The target is an HNH nuclease domain-containing protein from Gammaproteobacteria, and the sequence used here may be just one domain of it. The site lies near its N-terminus, mostly on beta strands with a little of the adjoining loops. The binder was a 125-residue nanobody, numbered sequentially along the chain rather than by an antibody scheme. All the structures were modeled, so every effect on binding below is a prediction and not a measurement.

Target sequence: MKIWKETKYEYYVVSNEGDVFNTKTETLLKLTPSKSNGYYKVTLSVKGGDSRTVEVHRLIAETFIERDESLKLVVDHIDGNPLNNHVDNLQWITQKENMAKAKNKRSWNRFTEEEKVQIIDAWNTGKYSYIGITSYFNQLWNRNTTRHSYTRIIKQA

Starting nanobody: DVQLVESGGGLVNPGGSLRLSCAASGRTSSIYTMGWFRQAPGKEREFVVAIRGNEIFVDAVSLEGRFTISRDNAKNTVYLQINSLRPEDTAVYYCASSTRRDSWLPRKEGDFDYWGQGTLVTVSS

Predicted starting complex, target first:
């Protein structure tokens, strides 16, 4: 069931499916991911003629999901997809919980000791550039890791 | 023409619950939207909730999740479930319907063509 609720912003309603609608112009706002962080953002006209750019997932969560406002909370995408703003995919978490979740993602990007040895051994053959090593091991290990991560391993050896 | 008859109002203690009903009759196949408004003593009539197909439209006041609309198409009836009743919920509750398809978000009195006579809900203080 699709549910529309008024936000704290005059003339703006949101749906539990992640839509934003302007009731004054009677238009559905176009959602565009930010290049900087991949979140959907919208620019709202506020009282007094000003505008405000807000993150859609936060606007949805503020409207649909009760929270303890005494805590410093951020909105988390449960499935990790920043474009999935369905209310069921949003939750309020503390900054500590958010950093713990991000740390777990970074542990998946860390190289094992065996992987570090393979990177160093490949470099010591003299057959690869830094770009070459990055491409080779990203393909081999199905990773999307930056060149800097590989060069750091090599330089520290 | 469409006729709407509300029922289920009455006196209730704070924290209690009520289920209001609105039975539609007449040319019910033309109904596109049904909803609820309320009018507290000395206040303007205000939108509460509406249902249209698979869509529900709620006012910011109902953000607390205390007001739930449902529909029984076989009976041409909509229901308003009101939980955790408070003294400020005391009002006459009106059922409204619309045959109009030109309103994108039906939430204003002018979006609704037909009105019931209302049912009084009183929450003791």
């Amino acid at each position: 069931m699709k549910i529309w609720k008024e936000t704290k912003y005059e003339y703006y309603v949101v749906s539990n499916e992640g839509d934003v609608f302007n009731t004054k112009t009677e238009t559905l706002l176009k959602l565009t991911p930010s290049k900087s962080n991949g979140y959907y953002k919208v620019t709202l006209s506020v009282k007094g003629g000003d505008s405000r750019t807000v993150e859609v997932h936060r606007l949805i969560a503020e409207t649909f999901i009760e929270r303890d406002e005494s805590l410093k909370l951020v909105v988390d995408h449960i499935d990790g997809n920043p474009l999935n703003n369905h209310v069921d995919n949003l939750q309020w978490i503390t900054q500590k919980e958010n950093m713990a979740k991000a740390k777990n993602k970074r542990s998946w990007n860390r190289f094992t000791e065996e992987e570090k040895v393979q990177i160093i051994d490949a470099w010591n053959t003299g057959k690869y550039s830094y770009i070459g090593i990055t491409s080779y091991f990203n393909q081999l290990w199905n990773r999307n890791t930056t060149r800097h991560s590989y060069t750091r391993i090599i330089k520290q050896a | 023409d469409v006729q709407l008859v509300e029922s289920g109002g009455g006196l209730v203690n704070p924290g209690g619950s009520l289920r209001l009903s609105c039975a539609a009759s007449g040319r019910t196949s033309s109904i596109y939207t049904m909803g609820w408004f309320r009018q507290a003593p000395g206040k303007e009539r205000e939108f509460v909730v509406a249902i249209r197909g698979n869509e529900i439209f709620v006012d910011a006041v109902s953000l607390e999740g205390r007001f739930t609309i449902s529909r029984d198409n076989a009976k041409n009836t909509v229901y308003l479930q009101i939980n955790s009743l408070r003294p400020e919920d005391t009002a006459v509750y009106y059922c409204a319907s619309s045959t109009r398809r030109d309103s994108w978000l039906p939430r204003k009195e002018g979006d609704f063509d037909y009105w019931g006579q209302g049912t009084l809900v009183t929450v003791s203080s």

At the start, CDR2 lay along the target's first few residues like an extra strand, with Asn54, Ile56 and Val58 making backbone hydrogen bonds to the target's Lys2 and Trp4. From CDR3, Trp104 and Leu105 rested against the target's Trp4 and Phe21, and Arg107 formed a salt bridge with its Glu6. Each design was compared with the best one so far, which I'll call the template. Changes always refer to the binder.

Within the starting nanobody, the I56V/F57M/L105E changes sharply decreased predicted affinity. Ile56 had covered the target's Met1, Phe57 its Trp4, and Leu105 a hydrophobic patch made of Trp4, Val13 and Phe21. Afterward, the binder could not be placed on the target with any confidence. Shortening one side chain, removing a ring and putting a charge against that patch could each have hurt, and this design could not separate them. The template stayed as it was.

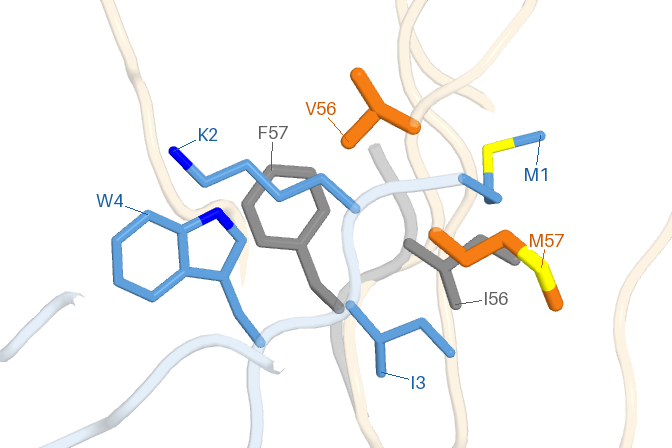
I56V/F57M laid onto the earlier pose beside target Met1, Lys2, Ile3 and Trp4, with old side chains in gray, new ones in orange and target residues in blue. Only one of the repeated predictions is pictured each time, with dashes for its possible hydrogen bonds; some don't hold up in repeat predictions, and the text doesn't count them.

L105W was predicted to be favorable for binding. Where leucine had touched the target's Trp4, Val13 and Phe21, tryptophan kept Trp4 and Val13, gave up Phe21, and reached Lys5, Glu6 and Thr23. The broad indole ring probably suited this surface because it could cover both hydrophobic residues and the carbon portions of polar ones. This design became the template.

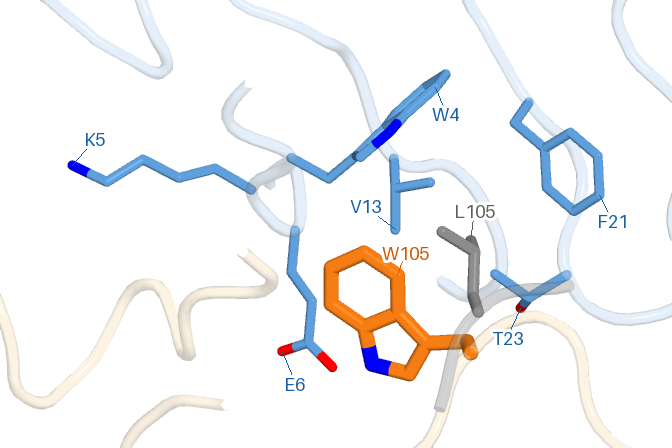
L105W with target Trp4, Lys5, Glu6, Val13, Phe21 and Thr23.

Judged against that template, W104F conferred improved binding in the model. Trp104 had sat against the target's Trp4, Val13 and Phe21. Phenylalanine stayed on Trp4 and Phe21, and its backbone made a hydrogen bond to the target's Glu26. Next door, the binder's Trp105 gained a hydrogen bond to Glu6. My reading is that the smaller ring preserved the aromatic contacts while letting the loop settle more comfortably. W104F was carried forward.

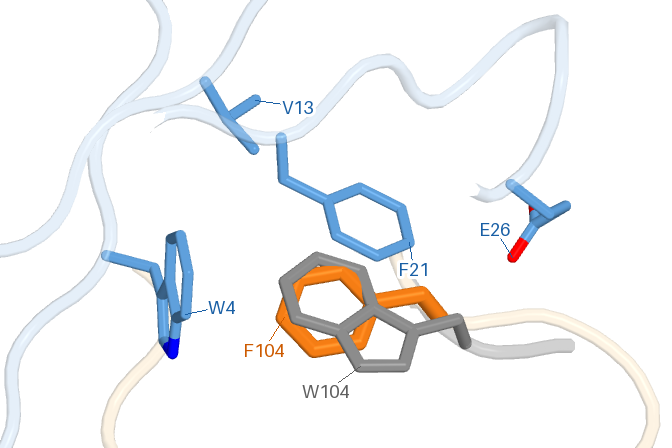
W104F with target Trp4, Val13, Phe21 and Glu26.

With N54S, predicted affinity fell below the template's. Both asparagine and serine at this CDR2 position made the same backbone hydrogen bond to the target's Lys2, so the contacts did not explain the loss. The template kept Asn54.

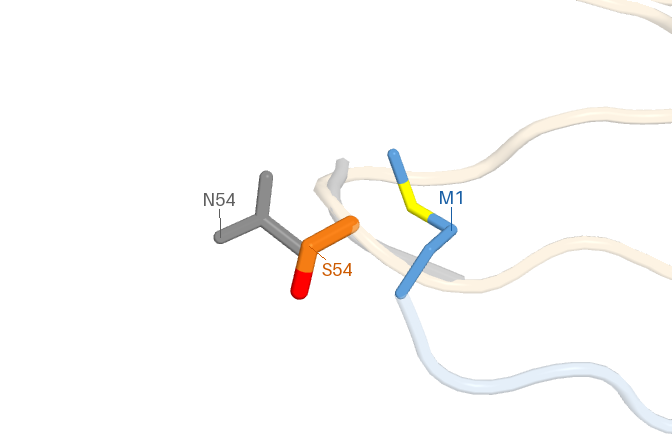
N54S beside target Met1.

Within the binder, the N54S/V58G/D102L changes together increased predicted affinity. Ser54 now only grazed the target's Met1 and Lys2, without the earlier backbone bond. Gly58 gave up valine's contact with Lys5 but kept the backbone hydrogen bond to Trp4. Position 102 in CDR3 had no consistent contact as either aspartate or leucine. Elsewhere, the binder's Arg101 gained a salt bridge with the target's Glu26, and its Asp59 no longer sat close to the like-charged Glu6.

Those electrostatic shifts could account for the gain, but no single change can be credited. Since N54S alone had been unfavorable, its effect was presumably outweighed or altered by the other two. All three went into the new template.

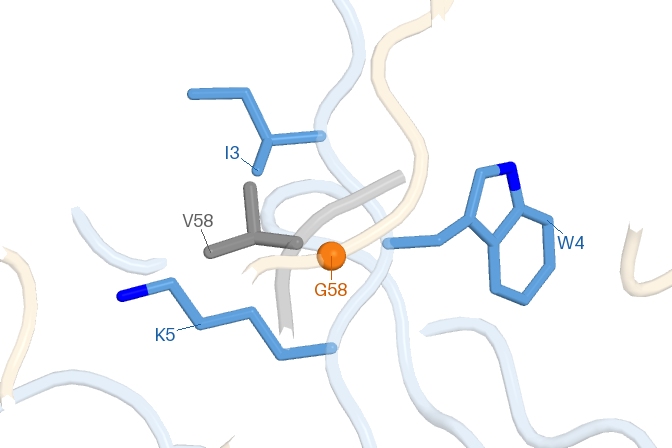
V58G with target Ile3, Trp4 and Lys5.

S103G was strongly unfavorable for predicted binding. Serine and glycine at this CDR3 position both just brushed the target's Glu26, but the salt bridge from the binder's Arg101 to Glu26 disappeared. Glycine allows a backbone much more freedom, so it may have loosened the stretch that presents Arg101 and Phe104. The template kept Ser103.

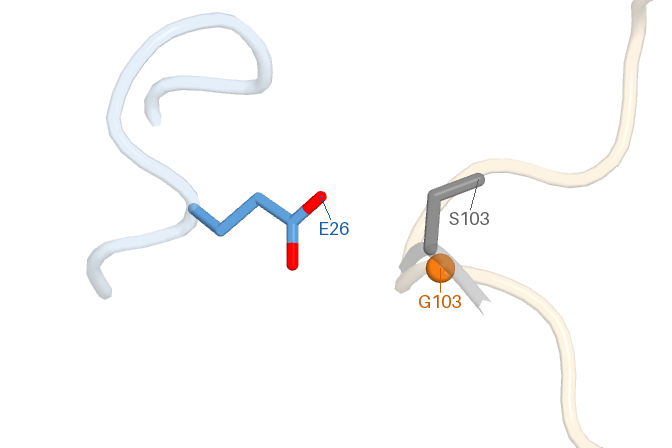
S103G beside target Glu26.

Compared with the template, E109P made essentially no difference to predicted binding. Neither glutamate nor proline at this CDR3 position engaged the target consistently. The binder's Trp105 did lose its hydrogen bond to Glu6 and its contact with Thr23, which suggests that these were not indispensable. The change was not carried forward.

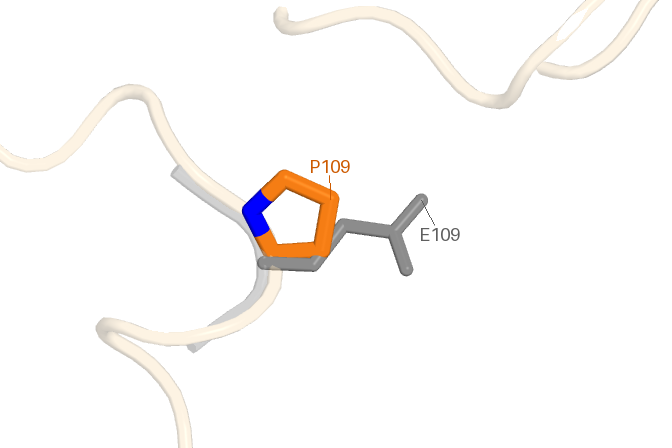
E109P, with no target residue close enough to be drawn.

D59R left predicted affinity lower than the template's. Asp59 in CDR2 had made only glancing contact with the target's Lys5, and arginine did little more, skimming Lys5 and Glu6 without forming a salt bridge. The binder's Gly58 gained a backbone hydrogen bond to Glu6, and its Val61 met the target's Thr63 through packing and another backbone bond. However, the bridge between Arg101 and the target's Glu26 was lost. The binder may have shifted toward the new contacts at the expense of a more useful one. Asp59 stayed.

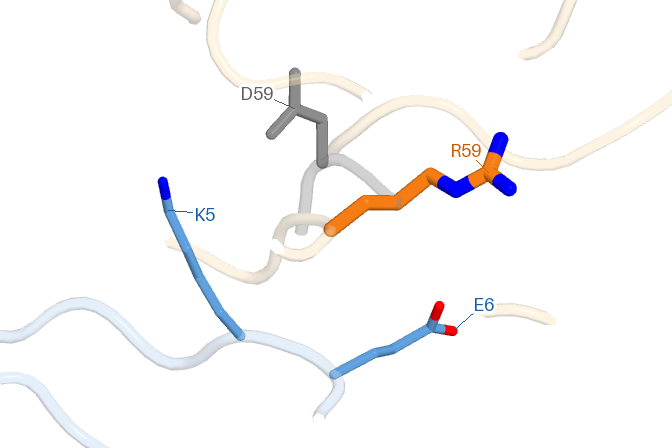
D59R with target Lys5 and Glu6.

Within the binder, the F104L change greatly decreased predicted affinity. Phenylalanine had lain against the target's Trp4 and Phe21 and bonded to Glu26 through its backbone, whereas leucine merely leaned on Glu26. The binder's Arg101 also lost its salt bridge, and Trp105 lost both its packing and its hydrogen bond with Glu6. Hydrophobicity alone was apparently not enough, and a flat ring seemed necessary to engage the two target aromatics. The template was unchanged.

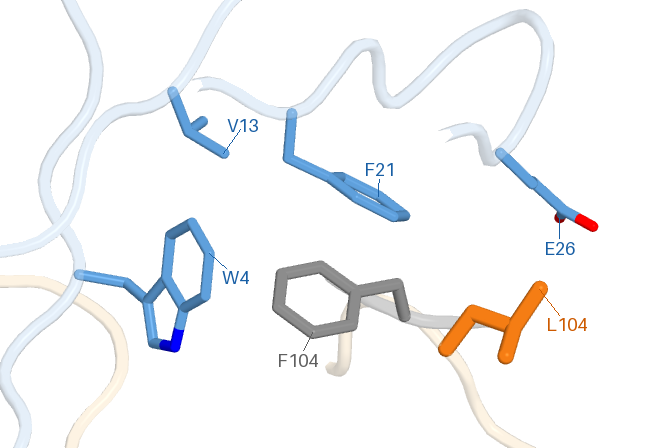
F104L with target Trp4, Val13, Phe21 and Glu26.

Y32K/S103G/R107M was unfavorable for binding in the model. Position 32 in CDR1 had no regular contact with the target before or after, and Gly103 brushed Glu26 much as serine had. Uncharged Met107 could not replace arginine's salt bridge to the target's Glu6 and made no lasting contact, while the bridge from Arg101 to Glu26 was lost again. S103G alone had caused a larger drop than this combination, so the result does not establish what Arg107 was worth. None of the three was kept.

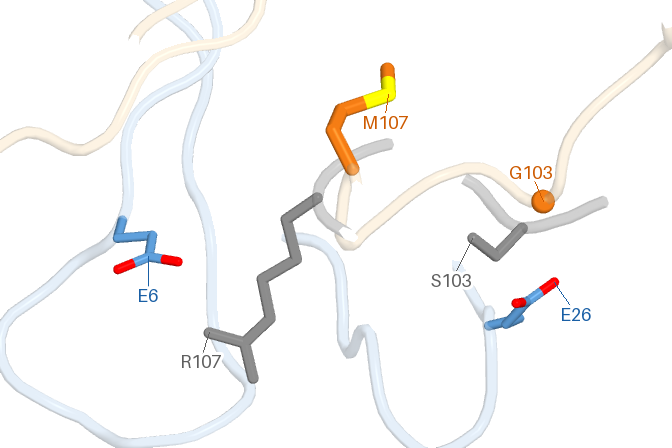
R107M and S103G with target Glu6 and Glu26.

Judged against the template, F57V conferred much weaker predicted binding. Phe57 in CDR2 had rested against the target's Trp4, which the shorter valine hardly reached. The effects spread to CDR3, where Arg101 and Phe104 lost their bonds to the target's Glu26, and Trp105 its hydrogen bond to Glu6. Since both loops converge on Trp4, the ring at 57 probably helped seat the whole binder. Phe57 was retained.

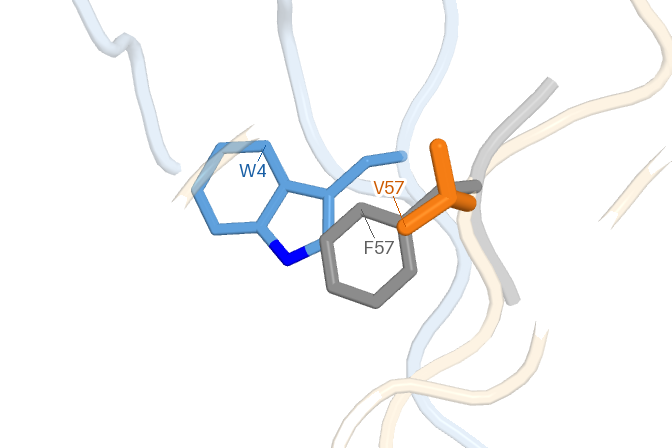
F57V beside target Trp4.

For F104K, predicted affinity came out far below the template's. Like leucine, lysine lay against the target's Glu26 and gave up Trp4, Phe21 and the backbone hydrogen bond. It formed no salt bridge with Glu26 despite the opposite charge. The binder also lost the Arg101 bridge and the Trp105 hydrogen bond to Glu6. This again pointed to a need for an aromatic ring at 104, and the template kept phenylalanine.

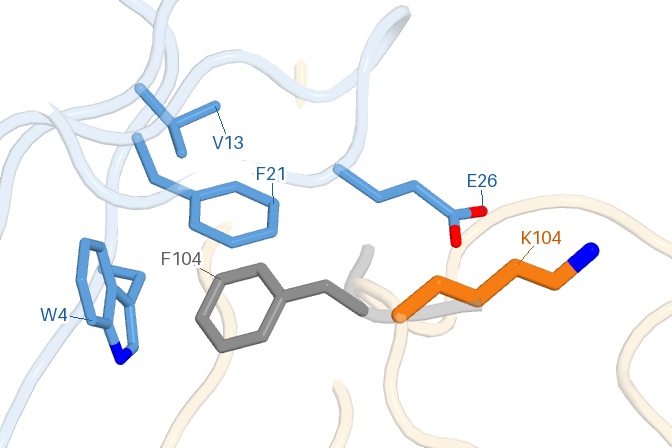
F104K with target Trp4, Val13, Phe21 and Glu26.

Within the binder, the F112Y change increased predicted affinity. Neither ring at this position, toward the end of CDR3, made a sustained contact with the target, so the interface contacts offered no explanation. The added hydroxyl might have helped support the loop's shape, but that is only a guess. This design became the template.

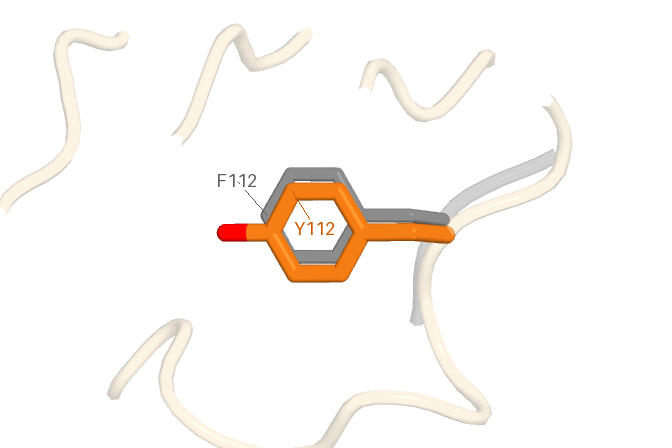
F112Y, with no target residue near enough to be shown.

W105L was predicted to be very unfavorable for binding. Tryptophan had spanned the target's Trp4, Lys5, Glu6, Val13 and Thr23 and donated a hydrogen bond to Glu6. Leucine, the original residue, now touched only Glu6 and Val13 and had no side-chain donor. The binder's Arg107 picked up some packing against Glu6, while its Glu64 came close to the target's like-charged Glu66. Together with the earlier L105W result, this suggested that the position benefits from a ring large enough to span the patch. Trp105 stayed.

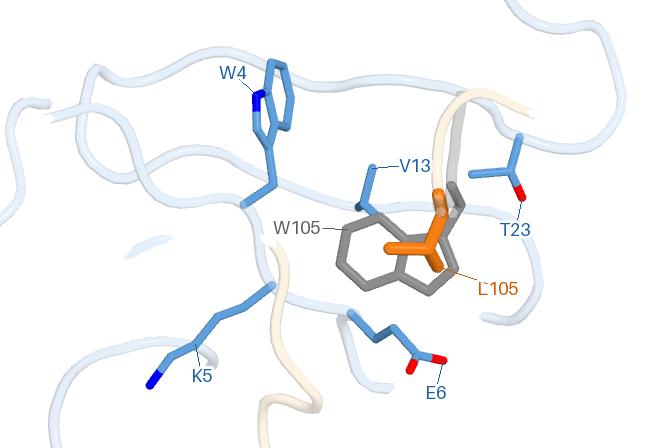
W105L with target Trp4, Lys5, Glu6, Val13 and Thr23.

Relative to the template, I56D conferred greatly diminished binding in the prediction. Ile56 had nestled against the target's Met1 and Ile3 while its backbone paired with Lys2 and Trp4. With aspartate, the model no longer settled on a reliable binding mode. A carboxylate is costly to bury against hydrophobic side chains, and aspartate also favors strand geometry less than isoleucine does, so both the packing and the pairing may have suffered. The change was discarded.

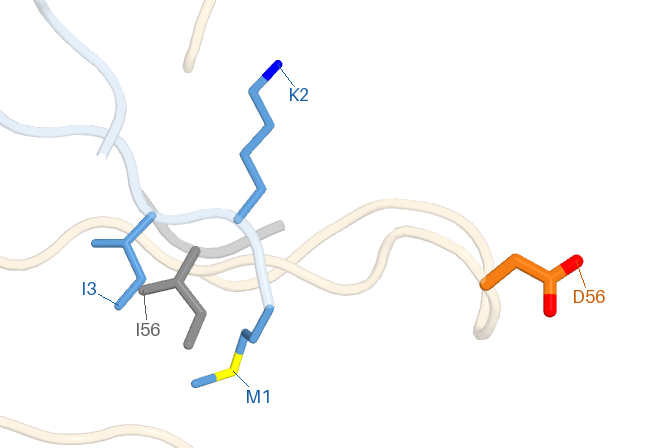
I56D laid onto the earlier pose beside target Met1, Lys2 and Ile3.

The best design overall was the template that carried N54S/V58G/D102L/W104F/L105W/F112Y. Its predicted binding was far better than the starting nanobody's, and its interface was modeled with confidence.

Final nanobody: DVQLVESGGGLVNPGGSLRLSCAASGRTSSIYTMGWFRQAPGKEREFVVAIRGSEIFGDAVSLEGRFTISRDNAKNTVYLQINSLRPEDTAVYYCASSTRRLSFWPRKEGDYDYWGQGTLVTVSS

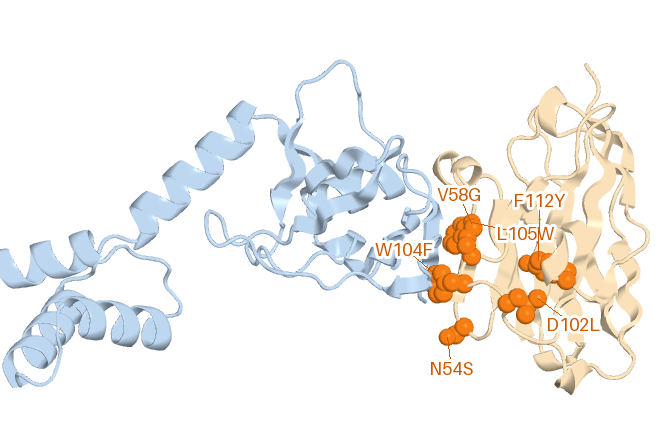
The whole final complex, with the target in pale blue, the binder in pale orange and the side chains that differ from the start as orange spheres.

For this target, the predictions favored a binder that paired with the N-terminal strand and surrounded Trp4 with aromatic rings. In CDR2, that meant a hydrophobic, strand-friendly Ile56 against the target's Met1 and Ile3, Phe57 against Trp4, and backbone hydrogen bonds from positions 56 and 58, where glycine was enough at 58. The binder's Glu55 also lay against Lys2 and hydrogen-bonded to Trp4, although it was never varied.

In CDR3, the predictions favored phenylalanine at 104 against the target's Trp4, Val13 and Phe21, and the larger tryptophan at 105 reaching across to Glu6 and Thr23. Arg107 complemented the target's Glu6, but its contribution was never isolated. Loss of the bridge from Arg101 to the target's Glu26 often accompanied weaker predicted binding, though that bridge was not among the final model's main contacts. Tyrosine was preferred at 112 for reasons that remained unclear.

The predictions argued against an acidic residue at 56, smaller aliphatic side chains at 57 or 105, a nonaromatic residue at 104 and glycine at 103. They also gave no reward for putting a positive charge at 59 or 104 just because a target glutamate was nearby.